User: The target is a DUF6673 domain-containing protein from Clostridium: MIINGVELKDLDILDLEVAEKYEKALKSVENISKKVQGMTIVESIKTQCNVIFKVFNDLFGEGTDKEVFGDKVNLMTCLKAFEELVSQVNTPNSEMKKMLDKYSSNRATRRSKK
The starting nanobody is: QVQLVESGGGVVQTGDSLMLSCTVSGHIFGYNAMGWFRQTPRKQREFVAAIGQFGTFTIYGNSVKGRFTVSRDNAKNMVYLRMNSLKPEDTAVYFCAVAEFSYLNPDRPERYDYWGQGTQVTVSS

In silico complex, binder last:
Amino acid sequence: MIINGVELKDLDILDLEVAEKYEKALKSVENISKKVQGMTIVESIKTQCNVIFKVFNDLFGEGTDKEVFGDKVNLMTCLKAFEELVSQVNTPNSEMKKMLDKYSSNRATRRSKK
Amino acid sequence: QVQLVESGGGVVQTGDSLMLSCTVSGHIFGYNAMGWFRQTPRKQREFVAAIGQFGTFTIYGNSVKGRFTVSRDNAKNMVYLRMNSLKPEDTAVYFCAVAEFSYLNPDRPERYDYWGQGTQVTVSS
């Protein structure tokens, strides 16, 4: 997958261990609003970016934050990279899409909801 | 105080296209997702579409996938729903909604913090 212009490995969301890590990552980002309440602008930028750095390192391995973001700590870059990650995990890859299309074609006409 | 106002609803014929707009006013700072839902008198509220802050994350309800497109213009604080190939079954009141930092279950209305008043779309046969 491509994140902030950097190629990373695809995540197998059908693997339980990967799915659990991904769900934990989503919850940590969703908790940011509570975590930064009352912080200065500087503290808020550092806190949010560090949460996102940890997400990438937990999902792709240690050092991934440096691969994707370099030495820059930029809130908009970090938030956009996280959205790109969510988008690409929620979009089936071409092999997964082919398998889902084949399965749906074989069964969907008998299992369609009214 | 955050306010959402839908516009662009109306009466159209089967097969027509229509574009809804949602104008967001007030202070929404930080990261947010926008959603579209629809309501008919006989059914519960149905998820239509959602879009992330930067437009790279989109998701659609099964009944509209391939026909509807959600988009946003952050410079204008607007969200759009382009509805193509409209059917009588698409007749509903359409609502836009905003969620802060929420990517989990964007199809769930309880994930959304602010709601618009709704705009009526009527598709005649």
Where do they meet?

Expert: The nanobody's three CDR loops sit against target helices, around L26–S33 and M76–N90. Numbering is sequential along each chain, not an antibody scheme. All structures and binding effects here are computed rather than measured.

User: In CDR2, the binder's F54 rests against target M76, L79, K80 and E83. What would you expect from F54W?

Expert: Probably weaker binding. The variant has no reliable placement; tryptophan may be too bulky here.

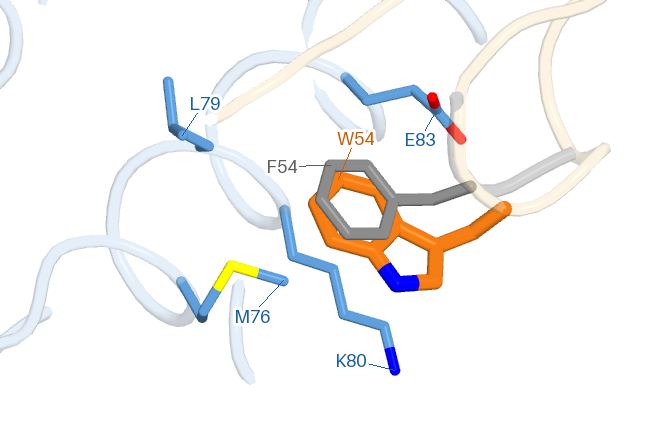
F54W beside target M76, L79, K80 and E83, with the old side chain gray, the new orange and target residues blue. Dashes in these pictures mark polar contacts in a single prediction; the text goes by what most predictions agree on, which may be fewer bonds.

User: Should I prioritize F54R, at the same spot?

Expert: No, predicted binding falls, and the pose is uncertain. A charge plausibly suits greasy M76 and L79 poorly.

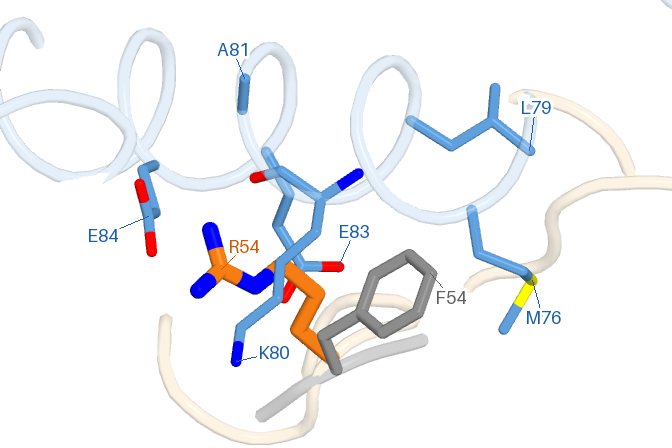
F54R laid onto the earlier pose, near target M76, L79, K80 and E83.

User: Do G52F, F54Q and F57R together make a better or worse binder? G52 grazes target E83, while F57 contacts E83, V86 and N90.

Expert: A worse one, by prediction. With no dependable pose and three CDR2 mutations, the cause stays open.

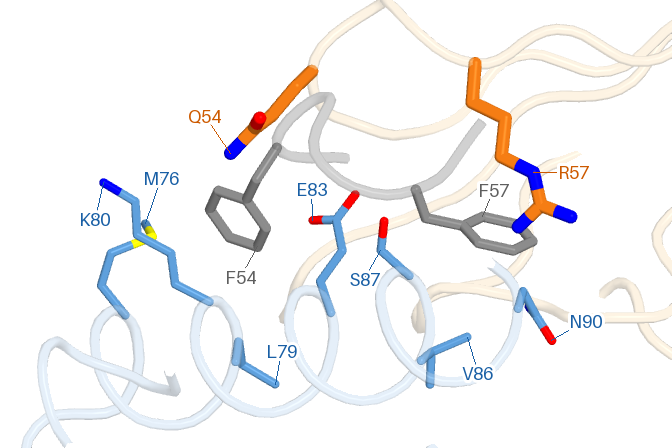
F54Q and F57R near target L79, E83, V86 and N90.

User: Does F54I enhance binding?

Expert: No, it reduces predicted binding and leaves the docking unclear. Isoleucine is hydrophobic too, so phenylalanine's size and flat shape probably matter.

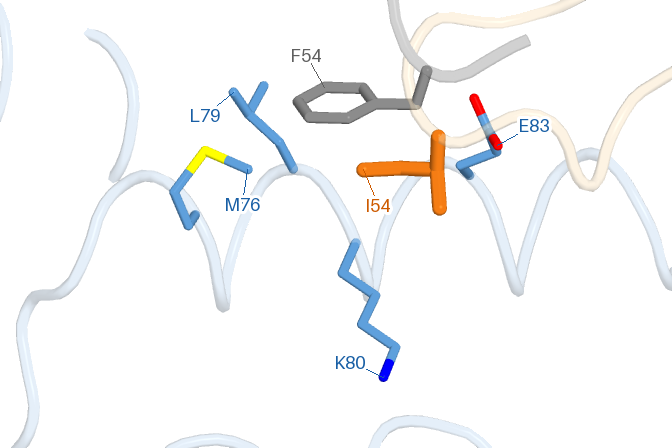
F54I beside target M76, L79, K80 and E83.

User: In CDR1, Y31 lies against target L79 and E83, hydrogen-bonding to the latter. What might Y31W do?

Expert: Probably strengthen binding greatly, so it becomes the running best. The pose shifts: W31 loses that bond but nestles against target V29, L79 and F82, while binder F29 reaches target Q37. The larger ring likely compensates by burying more hydrophobic surface.

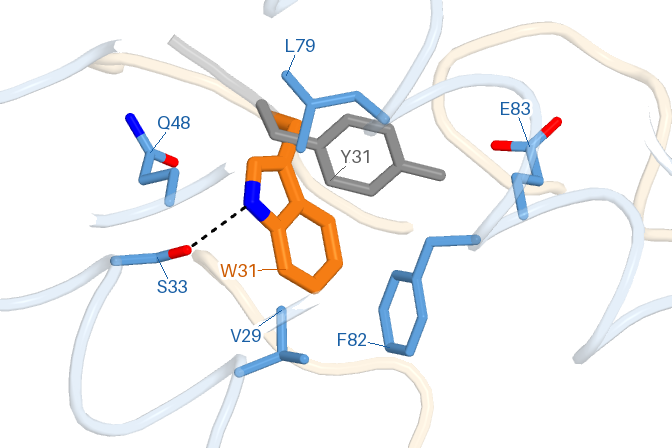
Y31W among target V29, L79, F82 and E83.

User: Should I prioritize F29L with W31Y, changing both that Q37 contact and the tryptophan?

Expert: Yes, predicted binding rises, giving a new running best. The nanobody repositions, Y31 regains its bond to target E83, and L29 meets target L75 while its backbone hydrogen-bonds to Q48. Binder F57 loses its contacts, but F101 gains target I32 and Q48. Only F29L now differs from the start, so it earns the overall gain, perhaps because leucine lets CDR1 seat more snugly.

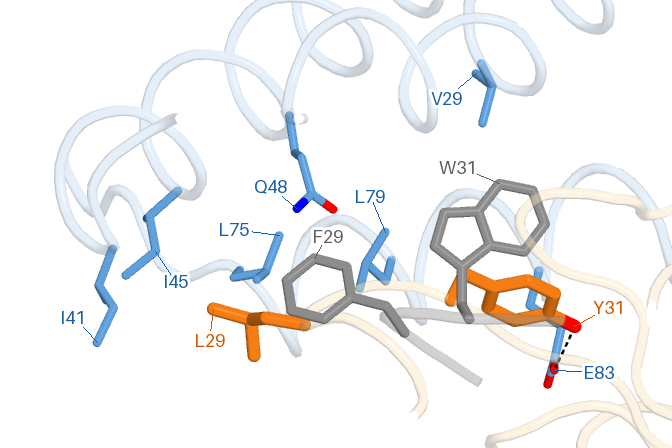
F29L and W31Y near target Q48, L75, L79 and E83.

User: Is Y31F with G52D better or worse? Both original residues touch target E83, the glycine only lightly.

Expert: Far worse in the prediction, with no trustworthy pose. The pair removes a hydrogen-bond donor and puts an acid near E83; either could hurt.

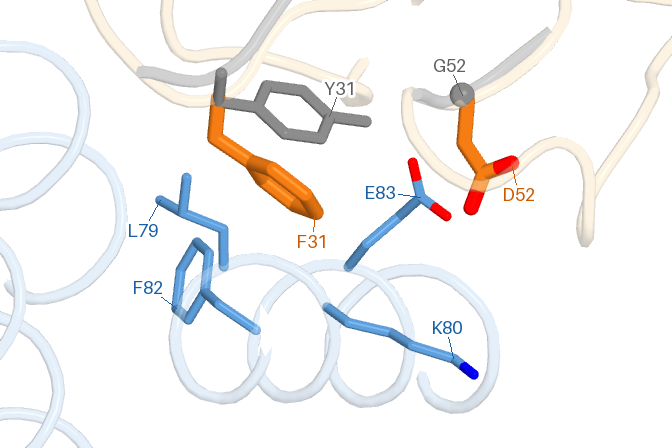
Y31F and G52D laid onto the earlier pose, near target L79 and E83.

User: Do F54L, F101L and Y103F together enhance binding? F54 holds its original patch. In CDR3, F101 contacts target V29, E30, I32, S33 and Q48, and Y103 contacts V29, F82, E83 and V86.

Expert: No, predicted binding drops sharply, and no clear arrangement emerges. Losing two rings may leave gaps, but no single mutation can be blamed.

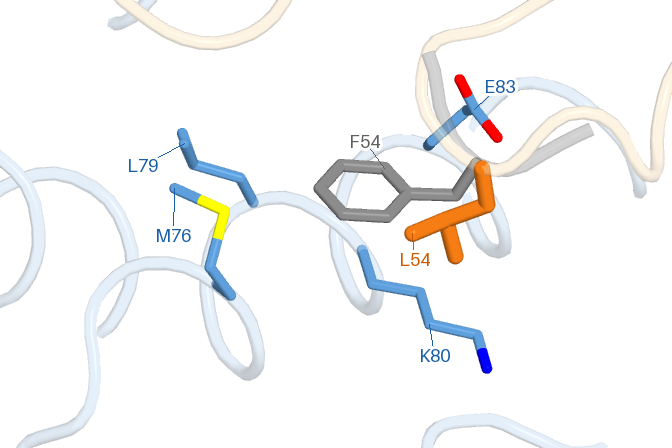
F54L laid onto the earlier pose, beside target M76, L79, K80 and E83.

User: What would you expect from S102A with L104Y? In CDR3, S102 brushes target E30 and L104 leans on target L26.

Expert: Probably weaker binding. A102 makes no consistent contact, while Y104 keeps L26 and hydrogen-bonds to E30. However, the pose moves and binder L29 loses its bond to target Q48, which may outweigh the gain.

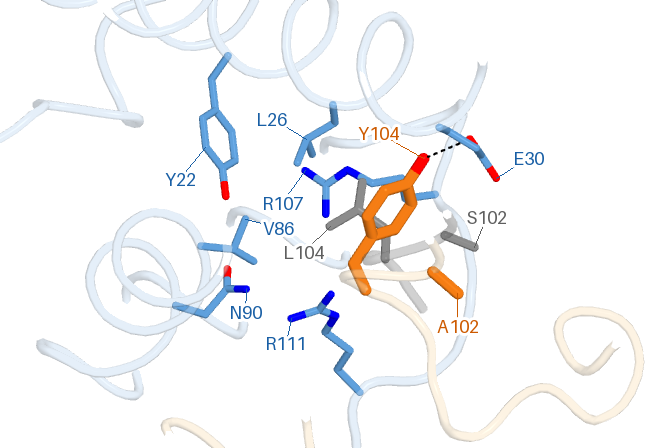
S102A and L104Y near target L26 and E30.

User: Should I prioritize I28N with F54V? CDR1's I28 just skims target V36, and F54 sits on the patch around L79.

Expert: No, computed binding falls steeply, without a credible pose. Valine may underfill that patch, though I28N could contribute.

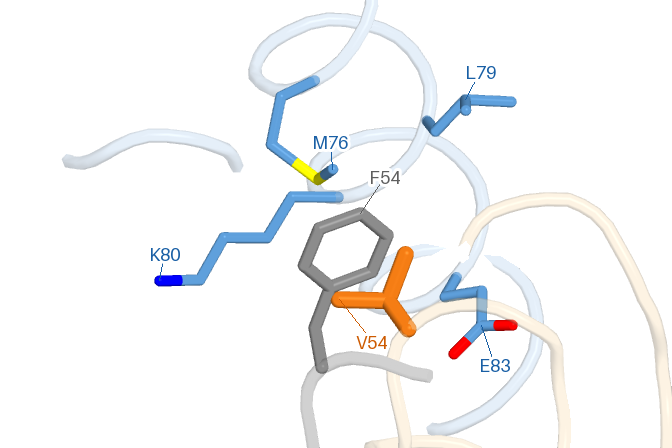
F54V beside target M76, L79, K80 and E83.

User: Do I59A, S102R and Y103F make a better or worse binder? CDR2's I59 has no lasting contact, S102 grazes target E30, and Y103 lies against target V29, F82, E83 and V86.

Expert: A better one, by prediction, and all three carry forward in the running best. A59 stays clear of the target, R102 only grazes E30, and F103 keeps tyrosine's partners. Arginine may complement the nearby acid and phenylalanine the mostly nonpolar patch, but the contacts neither explain the gain nor single out a mutation.

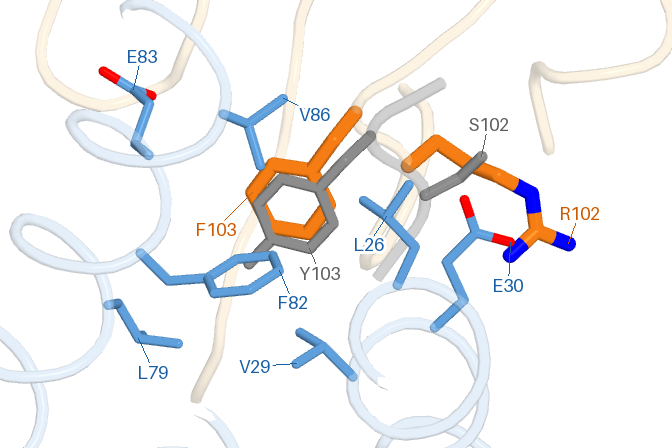
S102R and Y103F near target V29, E30, F82 and V86.

User: Does G30T enhance binding? This CDR1 glycine lightly touches target Q48, M76 and L79.

Expert: No, it greatly reduces predicted binding. T30 still skims Q48 and L79, and binder F101 gains L79, so the contacts explain little. The loop may need glycine's small size or backbone freedom.

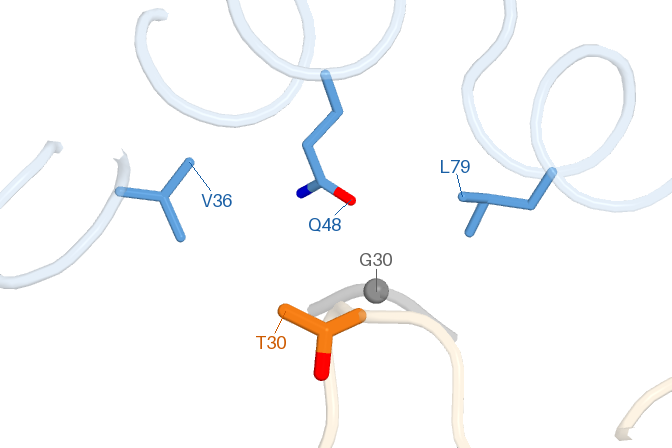
G30T near target V36, Q48 and L79.

User: What would G30L do instead?

Expert: Probably weaken binding, though less severely. L30 brushes target S33, V36 and Q48 in a shifted pose. Binder F101 trades target Q48 for L79, and F103 loses E83. A side chain here seems to disturb the fit, with threonine's branch near the backbone perhaps harder to accommodate.

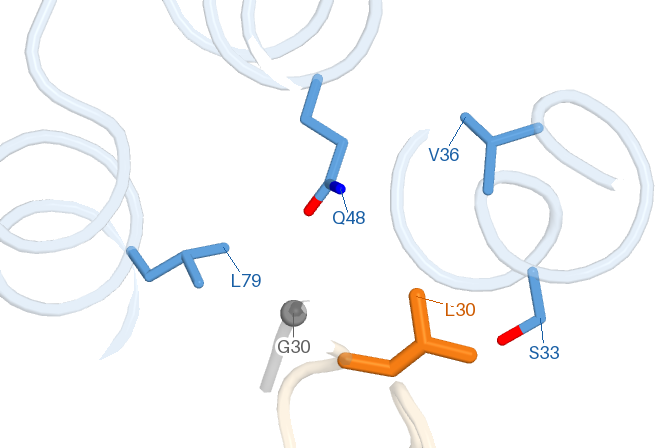
G30L near target S33, V36, Q48 and L79.

User: Should I prioritize F101H with D107S, both in CDR3? F101 contacts target E30, I32, S33 and Q48; D107 has no regular partner.

Expert: No, expected binding falls. The pose changes, H101 retains only I32 and S33, and S107 grazes the target's R111. The smaller, more polar ring may fill the site less well, though it isn't tested alone.

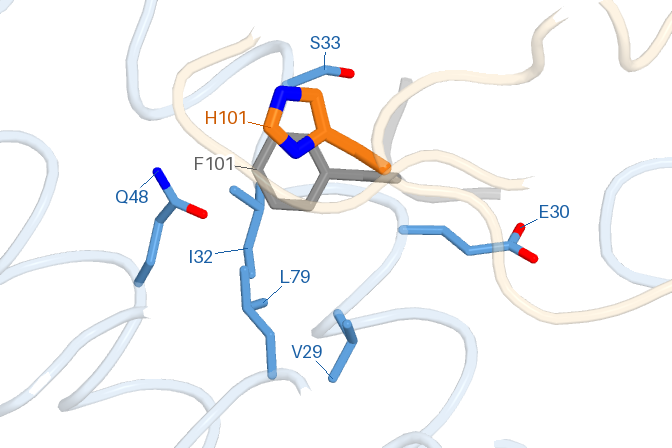
F101H near target E30, I32, S33 and Q48.

User: Is Y31F alone better or worse? Y31 still touches target L79 and hydrogen-bonds to E83.

Expert: Much worse, as modelled. F31 touches both residues but cannot form that bond. The nanobody shifts, bringing its R102 against target E30 while its L29 loses the bond to Q48. The hydroxyl probably anchors CDR1, and phenylalanine lacks tryptophan's extra surface to compensate.

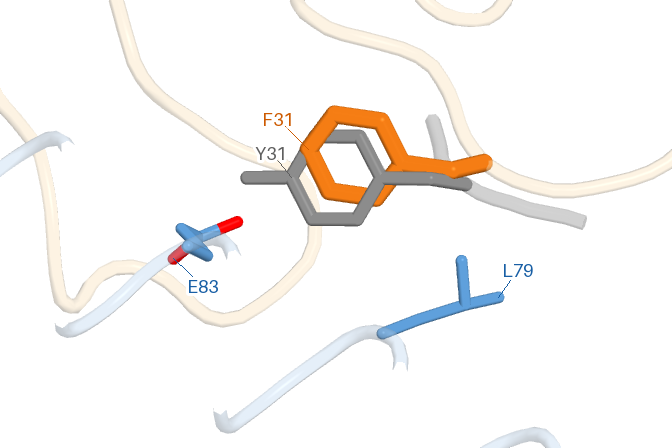
Y31F beside target L79 and E83.

User: Does Y31E, replacing that same tyrosine, enhance binding?

Expert: No, predicted binding is much weaker. E31 keeps only target L79. In the altered pose, binder R102 and F103 engage target E30, but binder L29 loses Q48 and L75, and F101 loses Q48. Glutamate lacks a ring and probably repels target E83.

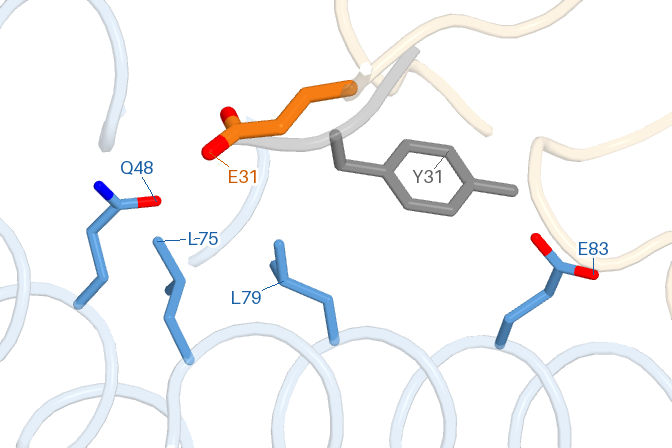
Y31E near target Q48, L75, L79 and E83.

User: Which design is best overall?

Expert: The one carrying F29L, I59A, S102R and Y103F, with a confident modelled interface and far better predicted binding than the start: QVQLVESGGGVVQTGDSLMLSCTVSGHILGYNAMGWFRQTPRKQREFVAAIGQFGTFTAYGNSVKGRFTVSRDNAKNMVYLRMNSLKPEDTAVYFCAVAEFRFLNPDRPERYDYWGQGTQVTVSS

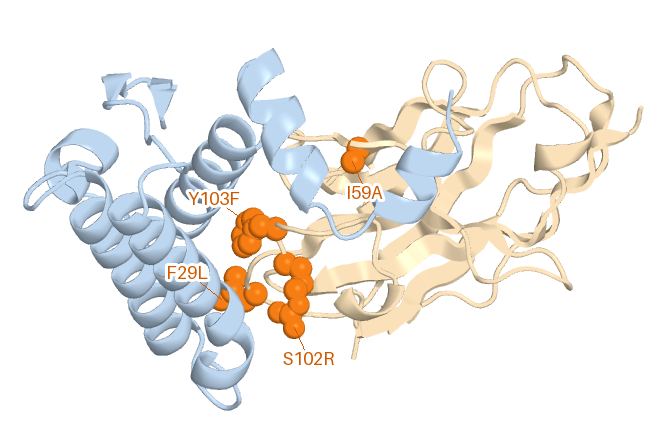
The final complex, target pale blue and binder pale orange, with side chains differing from the start as orange spheres.

User: What does this target want from a binder?

Expert: The predictions favor hydrogen-bond donors around target E83, surrounded by well-fitted hydrophobic side chains. E83 bonds to the binder's Y31, its T56 and the backbone of residues 53–56.

In CDR1, they favor leucine at 29, against target I41 and L75 with a backbone bond to Q48, and glycine at 30. Position 31 suits tyrosine, or tryptophan when paired with F29. In CDR2, phenylalanine at 54 covers target M76, L79 and K80; every design replacing it fares worse.

CDR3 places F101 against target I32 and S33, F103 against V29, F82 and V86, and L104 against L26, while the binder's R111 forms a salt bridge with target E30. These preferences are less certain, since no CDR3 mutation is tested alone.

The predictions argue against replacing the binder's G30 or F54, removing Y31's hydroxyl, or putting acids beside target E83.